How does a small protein hold on to a surface that is part β-sheet and part loop? The target, an Hcp1 family type VI secretion system effector, poses this problem. Its strands offer backbone groups that need hydrogen-bond partners and aromatic side chains that favor burial, while its loop offers mostly small residues.

Target sequence: MRTHDSFLKLKNIKGQSKHKKAEDQIELVGWRWGVQNASSSSTAAGLSVGKAVPDELTFVHDYDTASTALMMACAKGTHIDDGKLTVFVAGEGQQEYLTVTLKGVMVTSVKHSTTEEGLLQETVTLAFHDIEFEHKALDDKGKPQASSKCGWNVKSTEVR

Starting minibinder, 89 residues: DNSFSFNFENDDMSYEDVKKQMEKNLKFMKKAYKKMKKELGKDDPETKEQKKIIKEREKVFKKFKKEAKDTEDPFELFILYLIFLFAGQ

Modelled complex:
């Protein structure tokens, strides 16, 4: 069961969010990101099996004012300097819980579908040069306790 | 390929799910390491790199089992898995 609200800010692309901490951002239905182990057996360079290779980030949103800009960015290969995905814990206070910061972003895919209710949704895939996660642990009162960061520069393959 | 992804909308990810995934990854890496030793030799830079990554991931896995057993937050578990994957890289 979903207990979080997620929003995406992409530089120069406005969505329709009315959330006071995420105004004009793209309101997400969902998102996913993953890591896979690189296969080494198919290339002359590739016997380093098990190194982590990041996936592109995929999100779903209802068709909104960002949709035309996302499609044009995909078609043109537009470079987007910055992206920020913010996850808020649902409920009172709407605490910021996870932040995903992207740099050097490109829209690589935009696909349309309809829900059972007939609403138009888009599934959008982002490539990036750098991804950083910040997680804020919350106590029983919803107060931030500590944060942890990790990041990955995809171009340089540096992890921090 | 052994891949792993998180769906933050629909995943009911638990400690046991992440533990199992770390075990699968280590098994996969060790199997690949045996092949690398046979085909490239144990002194090959790539074979050495694979061994280094396995060693570092094992350290993180041991710490995960001792310290994260009671973790229920799926995002915290996701971050811990990333730390495991980045170990030694």

No experiment stands behind the structures or binding outcomes here; all are computed predictions.

At the start, the binder's strand pairs with the target from Trp31 to Asn37. Its first two helices meet the target loop around Val49, and its third covers target Trp33, Tyr97, Phe133 and Trp152. Each variant is made from the working design, the best one so far.

True or false: F75A with F86L is predicted to weaken binding to the target.

Result: False, predicted binding strengthens, and both substitutions enter the working design. Both lie in the third helix. Binder Phe75 rests against target His4, Tyr97 and Leu98, whereas alanine meets Tyr97 and His135. Binder Leu86 keeps the contacts with target Trp152 and Val159. Smaller side chains may let the helix settle closer, since binder Asp73 and Ile79 also gain contacts, but neither substitution can be credited alone.

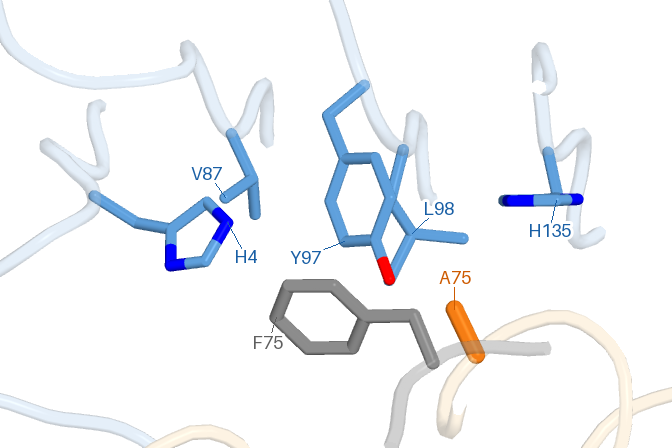
F75A near target His4, Tyr97, Leu98 and His135, with the old side chain gray, the new one orange and target residues blue. Throughout, dashed lines are the polar contacts of just the one model drawn; the text goes by what most predictions agree on, which may be fewer bonds.

Would the variant with F4W and I79V bind less well than the working design?

Result: Yes, it is predicted to bind less well and is dropped. In the binder's strand, Trp4 keeps the backbone hydrogen bond to target Val35. In the third helix, Val79 only grazes target Phe133, His135 and Ser148, where isoleucine sits snugly. The missing methyl group plausibly loosens the fit, though tryptophan may contribute.

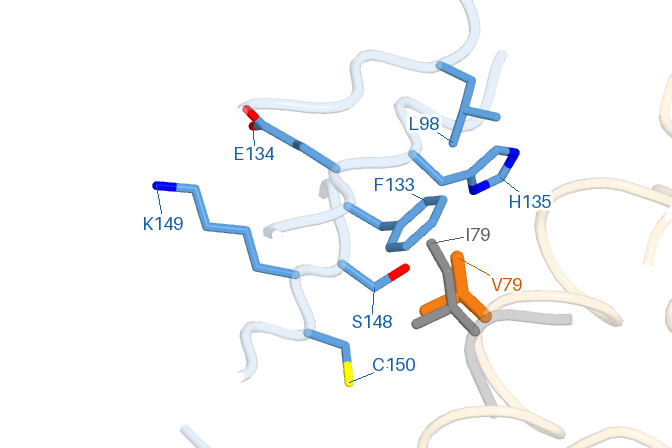
I79V beside target Phe133, His135, Ser148 and Cys150.

Is binding increased, decreased or unchanged by N2L, F8I and L85F together?

Result: Increased, in the prediction, and all three carry forward. In the loops flanking the binder's strand, Leu2 makes a backbone hydrogen bond to target Asn37, while Ile8 keeps target His4, Trp31 and Tyr97 but gives up Val87 and Leu98. On the third helix, Phe85 reaches beyond target Val35 to Gln36, Asn37 and Ala52. Their separate contributions are unknown.

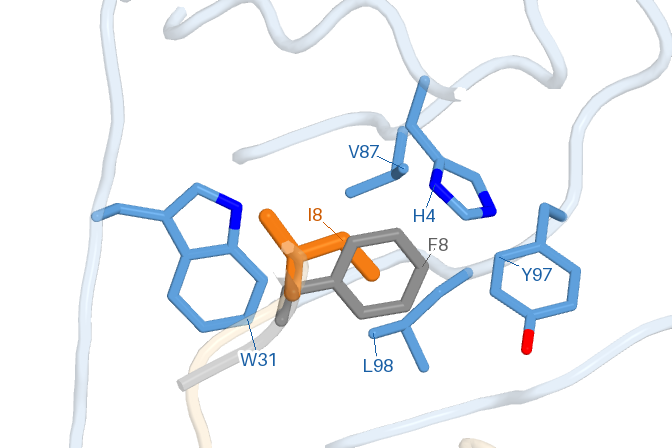
F8I among target His4, Trp31, Val87, Tyr97 and Leu98.

Could F6Y, K35R and D73L cost the binder some of its grip?

Result: Yes, the predicted grip loosens greatly, and the variant is discarded. It has no reliable placement, so only the old contacts offer clues. The binder's strand residue Phe6 lies on target Trp31, its first-helix Lys35 touches target Leu47, and its loop residue Asp73 hydrogen-bonds to target Tyr97 and His135. Leucine's side chain cannot make those bonds, and tyrosine's hydroxyl may be costly to bury.

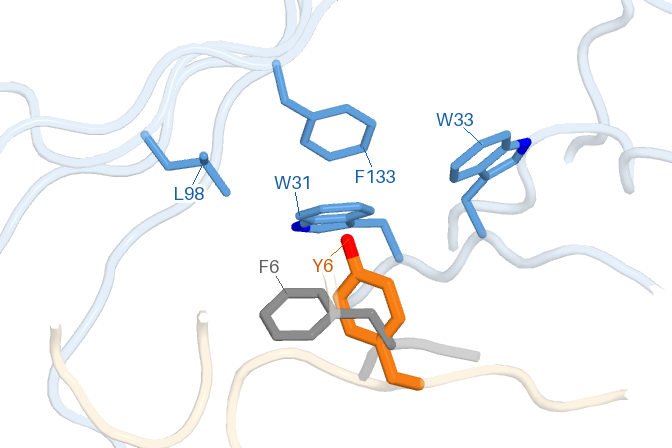
F6Y near target Trp31, Trp33, Leu98 and Phe133.

What's the predicted effect of M36K with L82R on binding?

Result: Negative, and strongly so; neither is kept. Binder Met36, in the first helix, touches target Leu47 and Val49, while binder Leu82, in the third, nestles against target Trp33, Phe133 and Cys150. No trustworthy complex emerges for the variant, probably because both substitutions bring charge to nonpolar surfaces that cannot compensate for lost water.

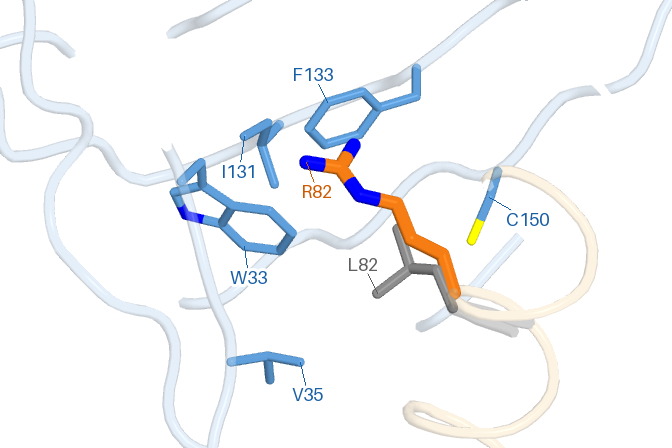
L82R, with the variant laid onto the earlier design's pose, near target Trp33, Phe133 and Cys150.

Would F4Y, Q50I and A75R disrupt binding?

Result: Yes, modelled binding is severely disrupted, leaving the binder's position uncertain and the working design unchanged. The binder's Phe4 pairs with target Val35 through its backbone, which tyrosine could also do. However, isoleucine cannot reproduce the hydrogen bond from second-helix Gln50 to the target's Gly50 backbone. Arginine may also fit poorly where binder Ala75 meets target Tyr97 and His135.

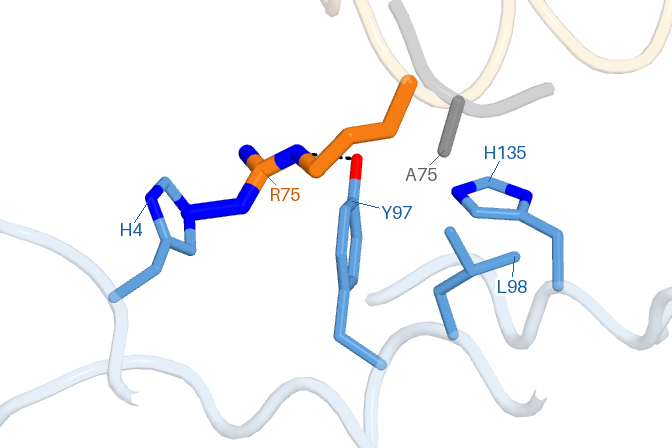
A75R near target His4, Tyr97, Leu98 and His135.

True or false: L2D with E46I makes a weaker binder.

Result: True, it is predicted to be weaker and is set aside. Binder Asp2 keeps the backbone bond to target Asn37 and adds further hydrogen bonding and packing there. In the second helix, though, Glu46 hydrogen-bonds to target Ser40 and Ser42, and isoleucine finds no lasting partner. That loss may outweigh the gain.

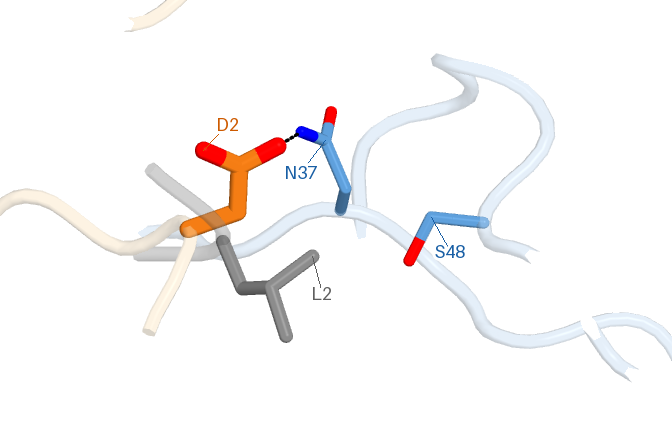
L2D beside target Asn37 and Ser48.

Would the N7Q variant bind less well than the working design?

Result: Yes, less well by prediction, so Asn7 stays in the binder's strand. Asparagine only brushes target Trp31, and glutamine only brushes Arg32 and Trp33. Elsewhere, binder Ile8 and Gln89 lose target Tyr97 and Val159 respectively, while binder Ala32 gains target Leu47. The local contacts do not explain the decline.

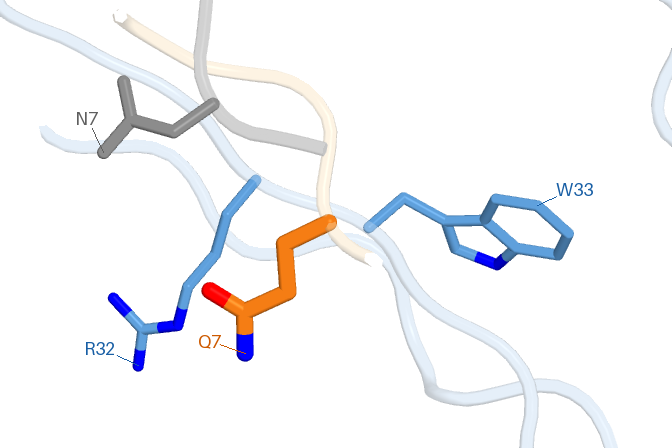
N7Q, with the old binder laid onto the new pose, beside target Arg32 and Trp33.

How would you classify binding after F6V, I79F and L86F: increased, decreased or unchanged?

Result: Decreased, sharply, in a prediction that yields no dependable arrangement; none is retained. Valine shrinks the binder side chain covering target Trp31. The phenylalanines add bulk where binder Ile79 fits against target Phe133, His135 and their neighbors, and where binder Leu86 meets target Trp152 and Val159. A gap at the strand and crowding under the helix are both plausible.

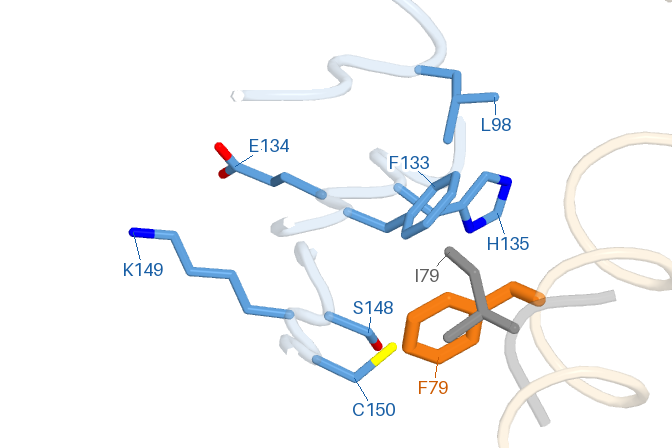
I79F near target Phe133, Glu134, His135, Ser148 and Lys149.

Could I79V alone loosen the binder's grip?

Result: Yes, the computed grip loosens, and isoleucine remains. Binder Val79 still touches target Ser148 and Lys149 but loses Phe133, Glu134 and His135. This isolates a substitution seen earlier in a pair, and suggests that isoleucine's extra reach lets it bridge neighboring target strands.

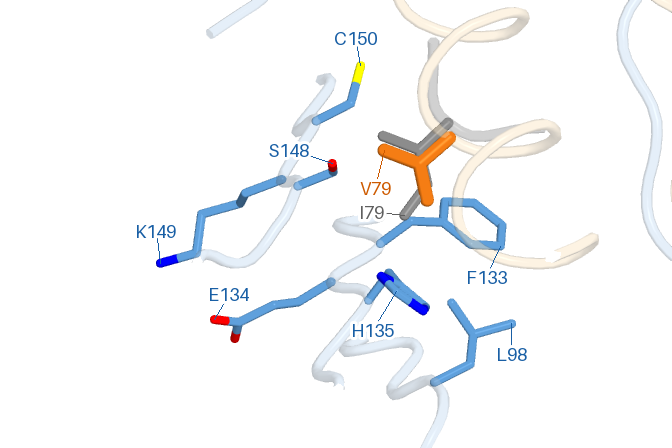
I79V among target Phe133, Glu134, His135, Ser148 and Lys149.

What do A75W and L86F do to predicted binding?

Result: Negative, by a wide margin, so both are dropped. The variant cannot be placed with confidence. Binder Ala75 lies against target Tyr97 and His135, and binder Leu86 against target Trp152 and Val159, so large rings at both ends may lift the third helix. The starting design accommodates phenylalanine at both positions, so rings are not excluded outright.

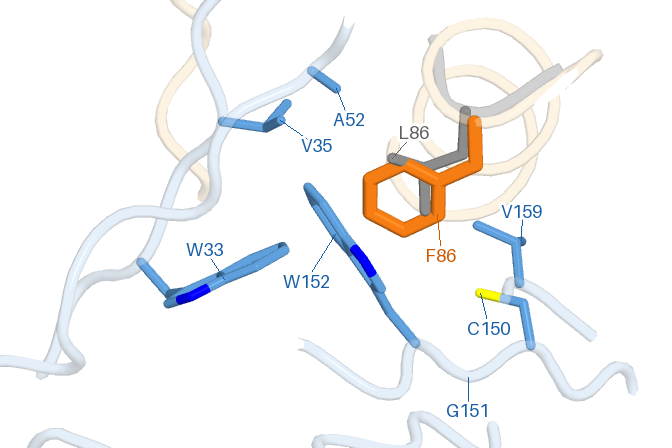
L86F near target Trp33, Val35, Trp152 and Val159.

Would N10D with F85I disrupt binding?

Result: No, the pair enhances predicted binding and joins the working design. Binder loop position 10 has no persistent target contact with either residue. Binder Ile85 keeps target Val35 and Ala52 while releasing Gln36 and Asn37. Meanwhile, binder Asn7 meets target Arg32, and binder Ile8 gains a backbone hydrogen bond to target Trp31, although binder Leu2 loses its own to target Asn37. Closer pairing at the Trp31 end may be the benefit.

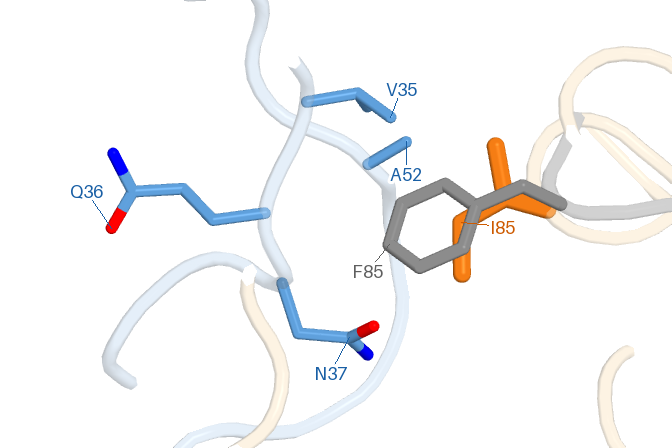
F85I beside target Val35, Gln36, Asn37 and Ala52.

True or false: F6V, D73K and L86M together weaken binding.

Result: True, predicted binding becomes far weaker, and none is kept. Binder Val6 preserves the backbone bond to target Trp33 but loses the ring's packing against Trp31 and Leu98. Binder Lys73 still touches target Tyr97 but lacks aspartate's hydrogen bonds to it and His135. Binder Met86 keeps leucine's partners, making the other two substitutions the likelier causes.

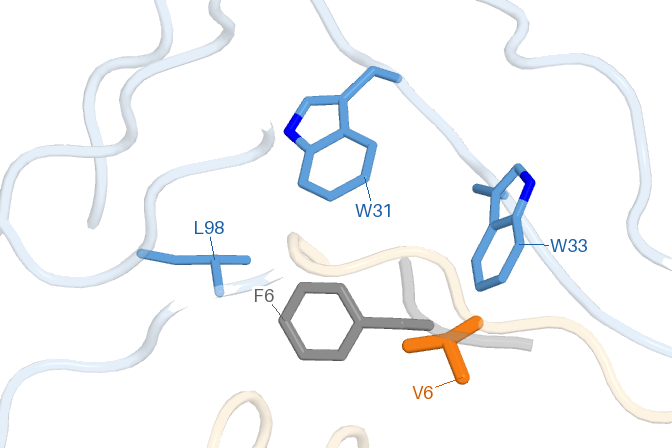
F6V near target Trp31, Trp33 and Leu98.

Would a variant carrying P74F and Y81L bind less well than the working design?

Result: Yes, it is expected to bind less well and is not adopted. Both sit in the binder's third helix. Position 74 only skims target Tyr97 with either side chain, while Leu81 loses tyrosine's contact with target Val35. That loss may matter, as may removing a proline suited to starting a helix.

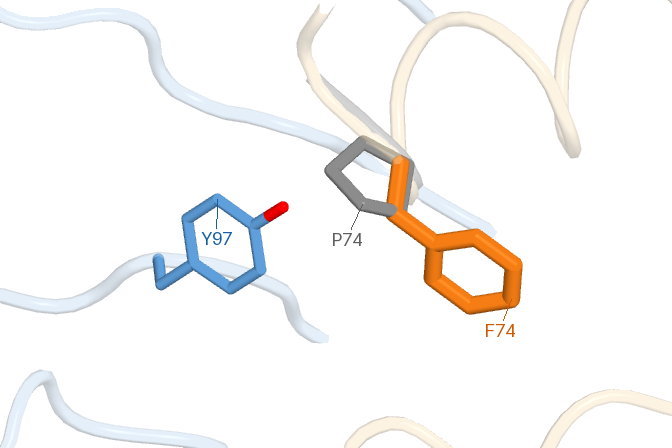
P74F beside target Tyr97.

Does I53D leave binding increased, decreased or unchanged?

Result: About unchanged in the prediction, so the working design keeps Ile53. This second-helix residue trades packing against target Gly50 for a salt bridge with target Lys51. The new attraction may only just repay the lost packing and the cost of stripping water from the charges.

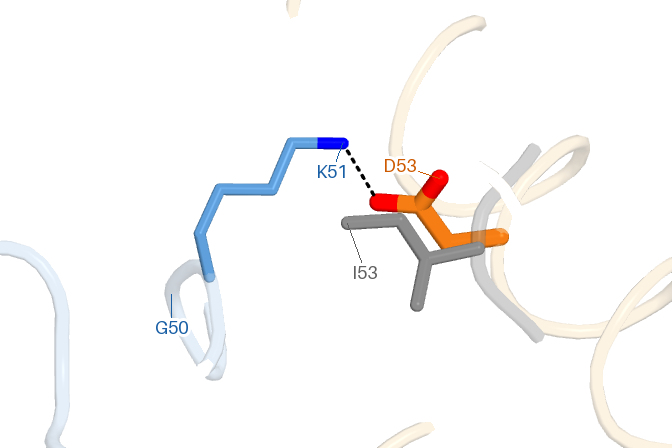
I53D beside target Gly50 and Lys51.

Could D11N cost the binder some of its hold on the target?

Result: No, the predicted hold tightens, and the substitution is kept. This binder loop residue loses a negative charge but remains at the fringe of target His4. Farther away, binder Leu2, Met29 and Gln50 gain contacts with target Ser48, while some contacts with target Asn37 and Gly50 disappear. Nothing in the local contacts accounts for the improvement.

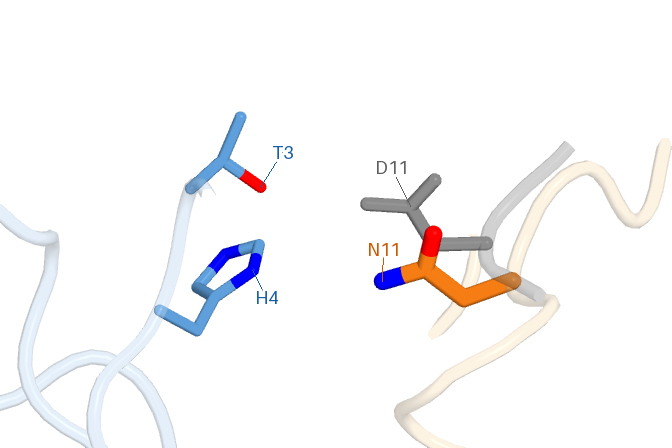
D11N near target Thr3 and His4.

That variant is the best overall, predicted to bind far better than the start, with a confidently modelled interface. Its net substitutions are N2L, F8I, N10D, D11N, F75A, L85I and F86L.

Final sequence: DLSFSFNIEDNDMSYEDVKKQMEKNLKFMKKAYKKMKKELGKDDPETKEQKKIIKEREKVFKKFKKEAKDTEDPAELFILYLIFILAGQ

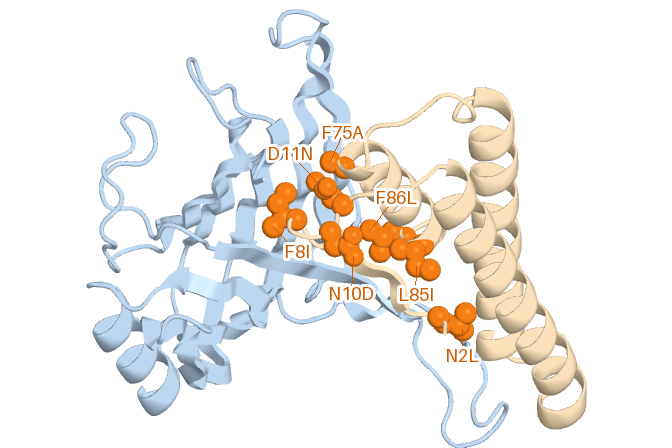
The final complex, with the target pale blue, the binder pale orange and side chains that differ from the start as orange spheres.

What, then, does this target want? The predictions favor a binder strand whose positions 4, 6 and 8 pair through the backbone with target Val35, Trp33 and Trp31. On the binder, they favor phenylalanine at 6, asparagine over glutamine at 7, and asparagine over aspartate at 11. Toward the target's loop, they favor keeping the binder's nonpolar Met36 and hydrogen-bonding Glu46 and Gln50, while position 53 accepts isoleucine or aspartate.

Over the target's sheet, the favored binder offers Asp73 for hydrogen bonds, followed by a closely fitted hydrophobic helix face: small Ala75, aromatic Phe78 and Tyr81, and aliphatic Ile79, Leu82, Ile85 and Leu86. On that face, only isoleucine over valine at 79 is tested alone; the rest is inferred from contacts and combined substitutions. With that caution, the predictions argue against charge at binder positions 36 and 82, added bulk at 75, 79 and 86, shrinking 6 or 79, and giving up the hydrogen-bonding side chains at 46, 50 and 73.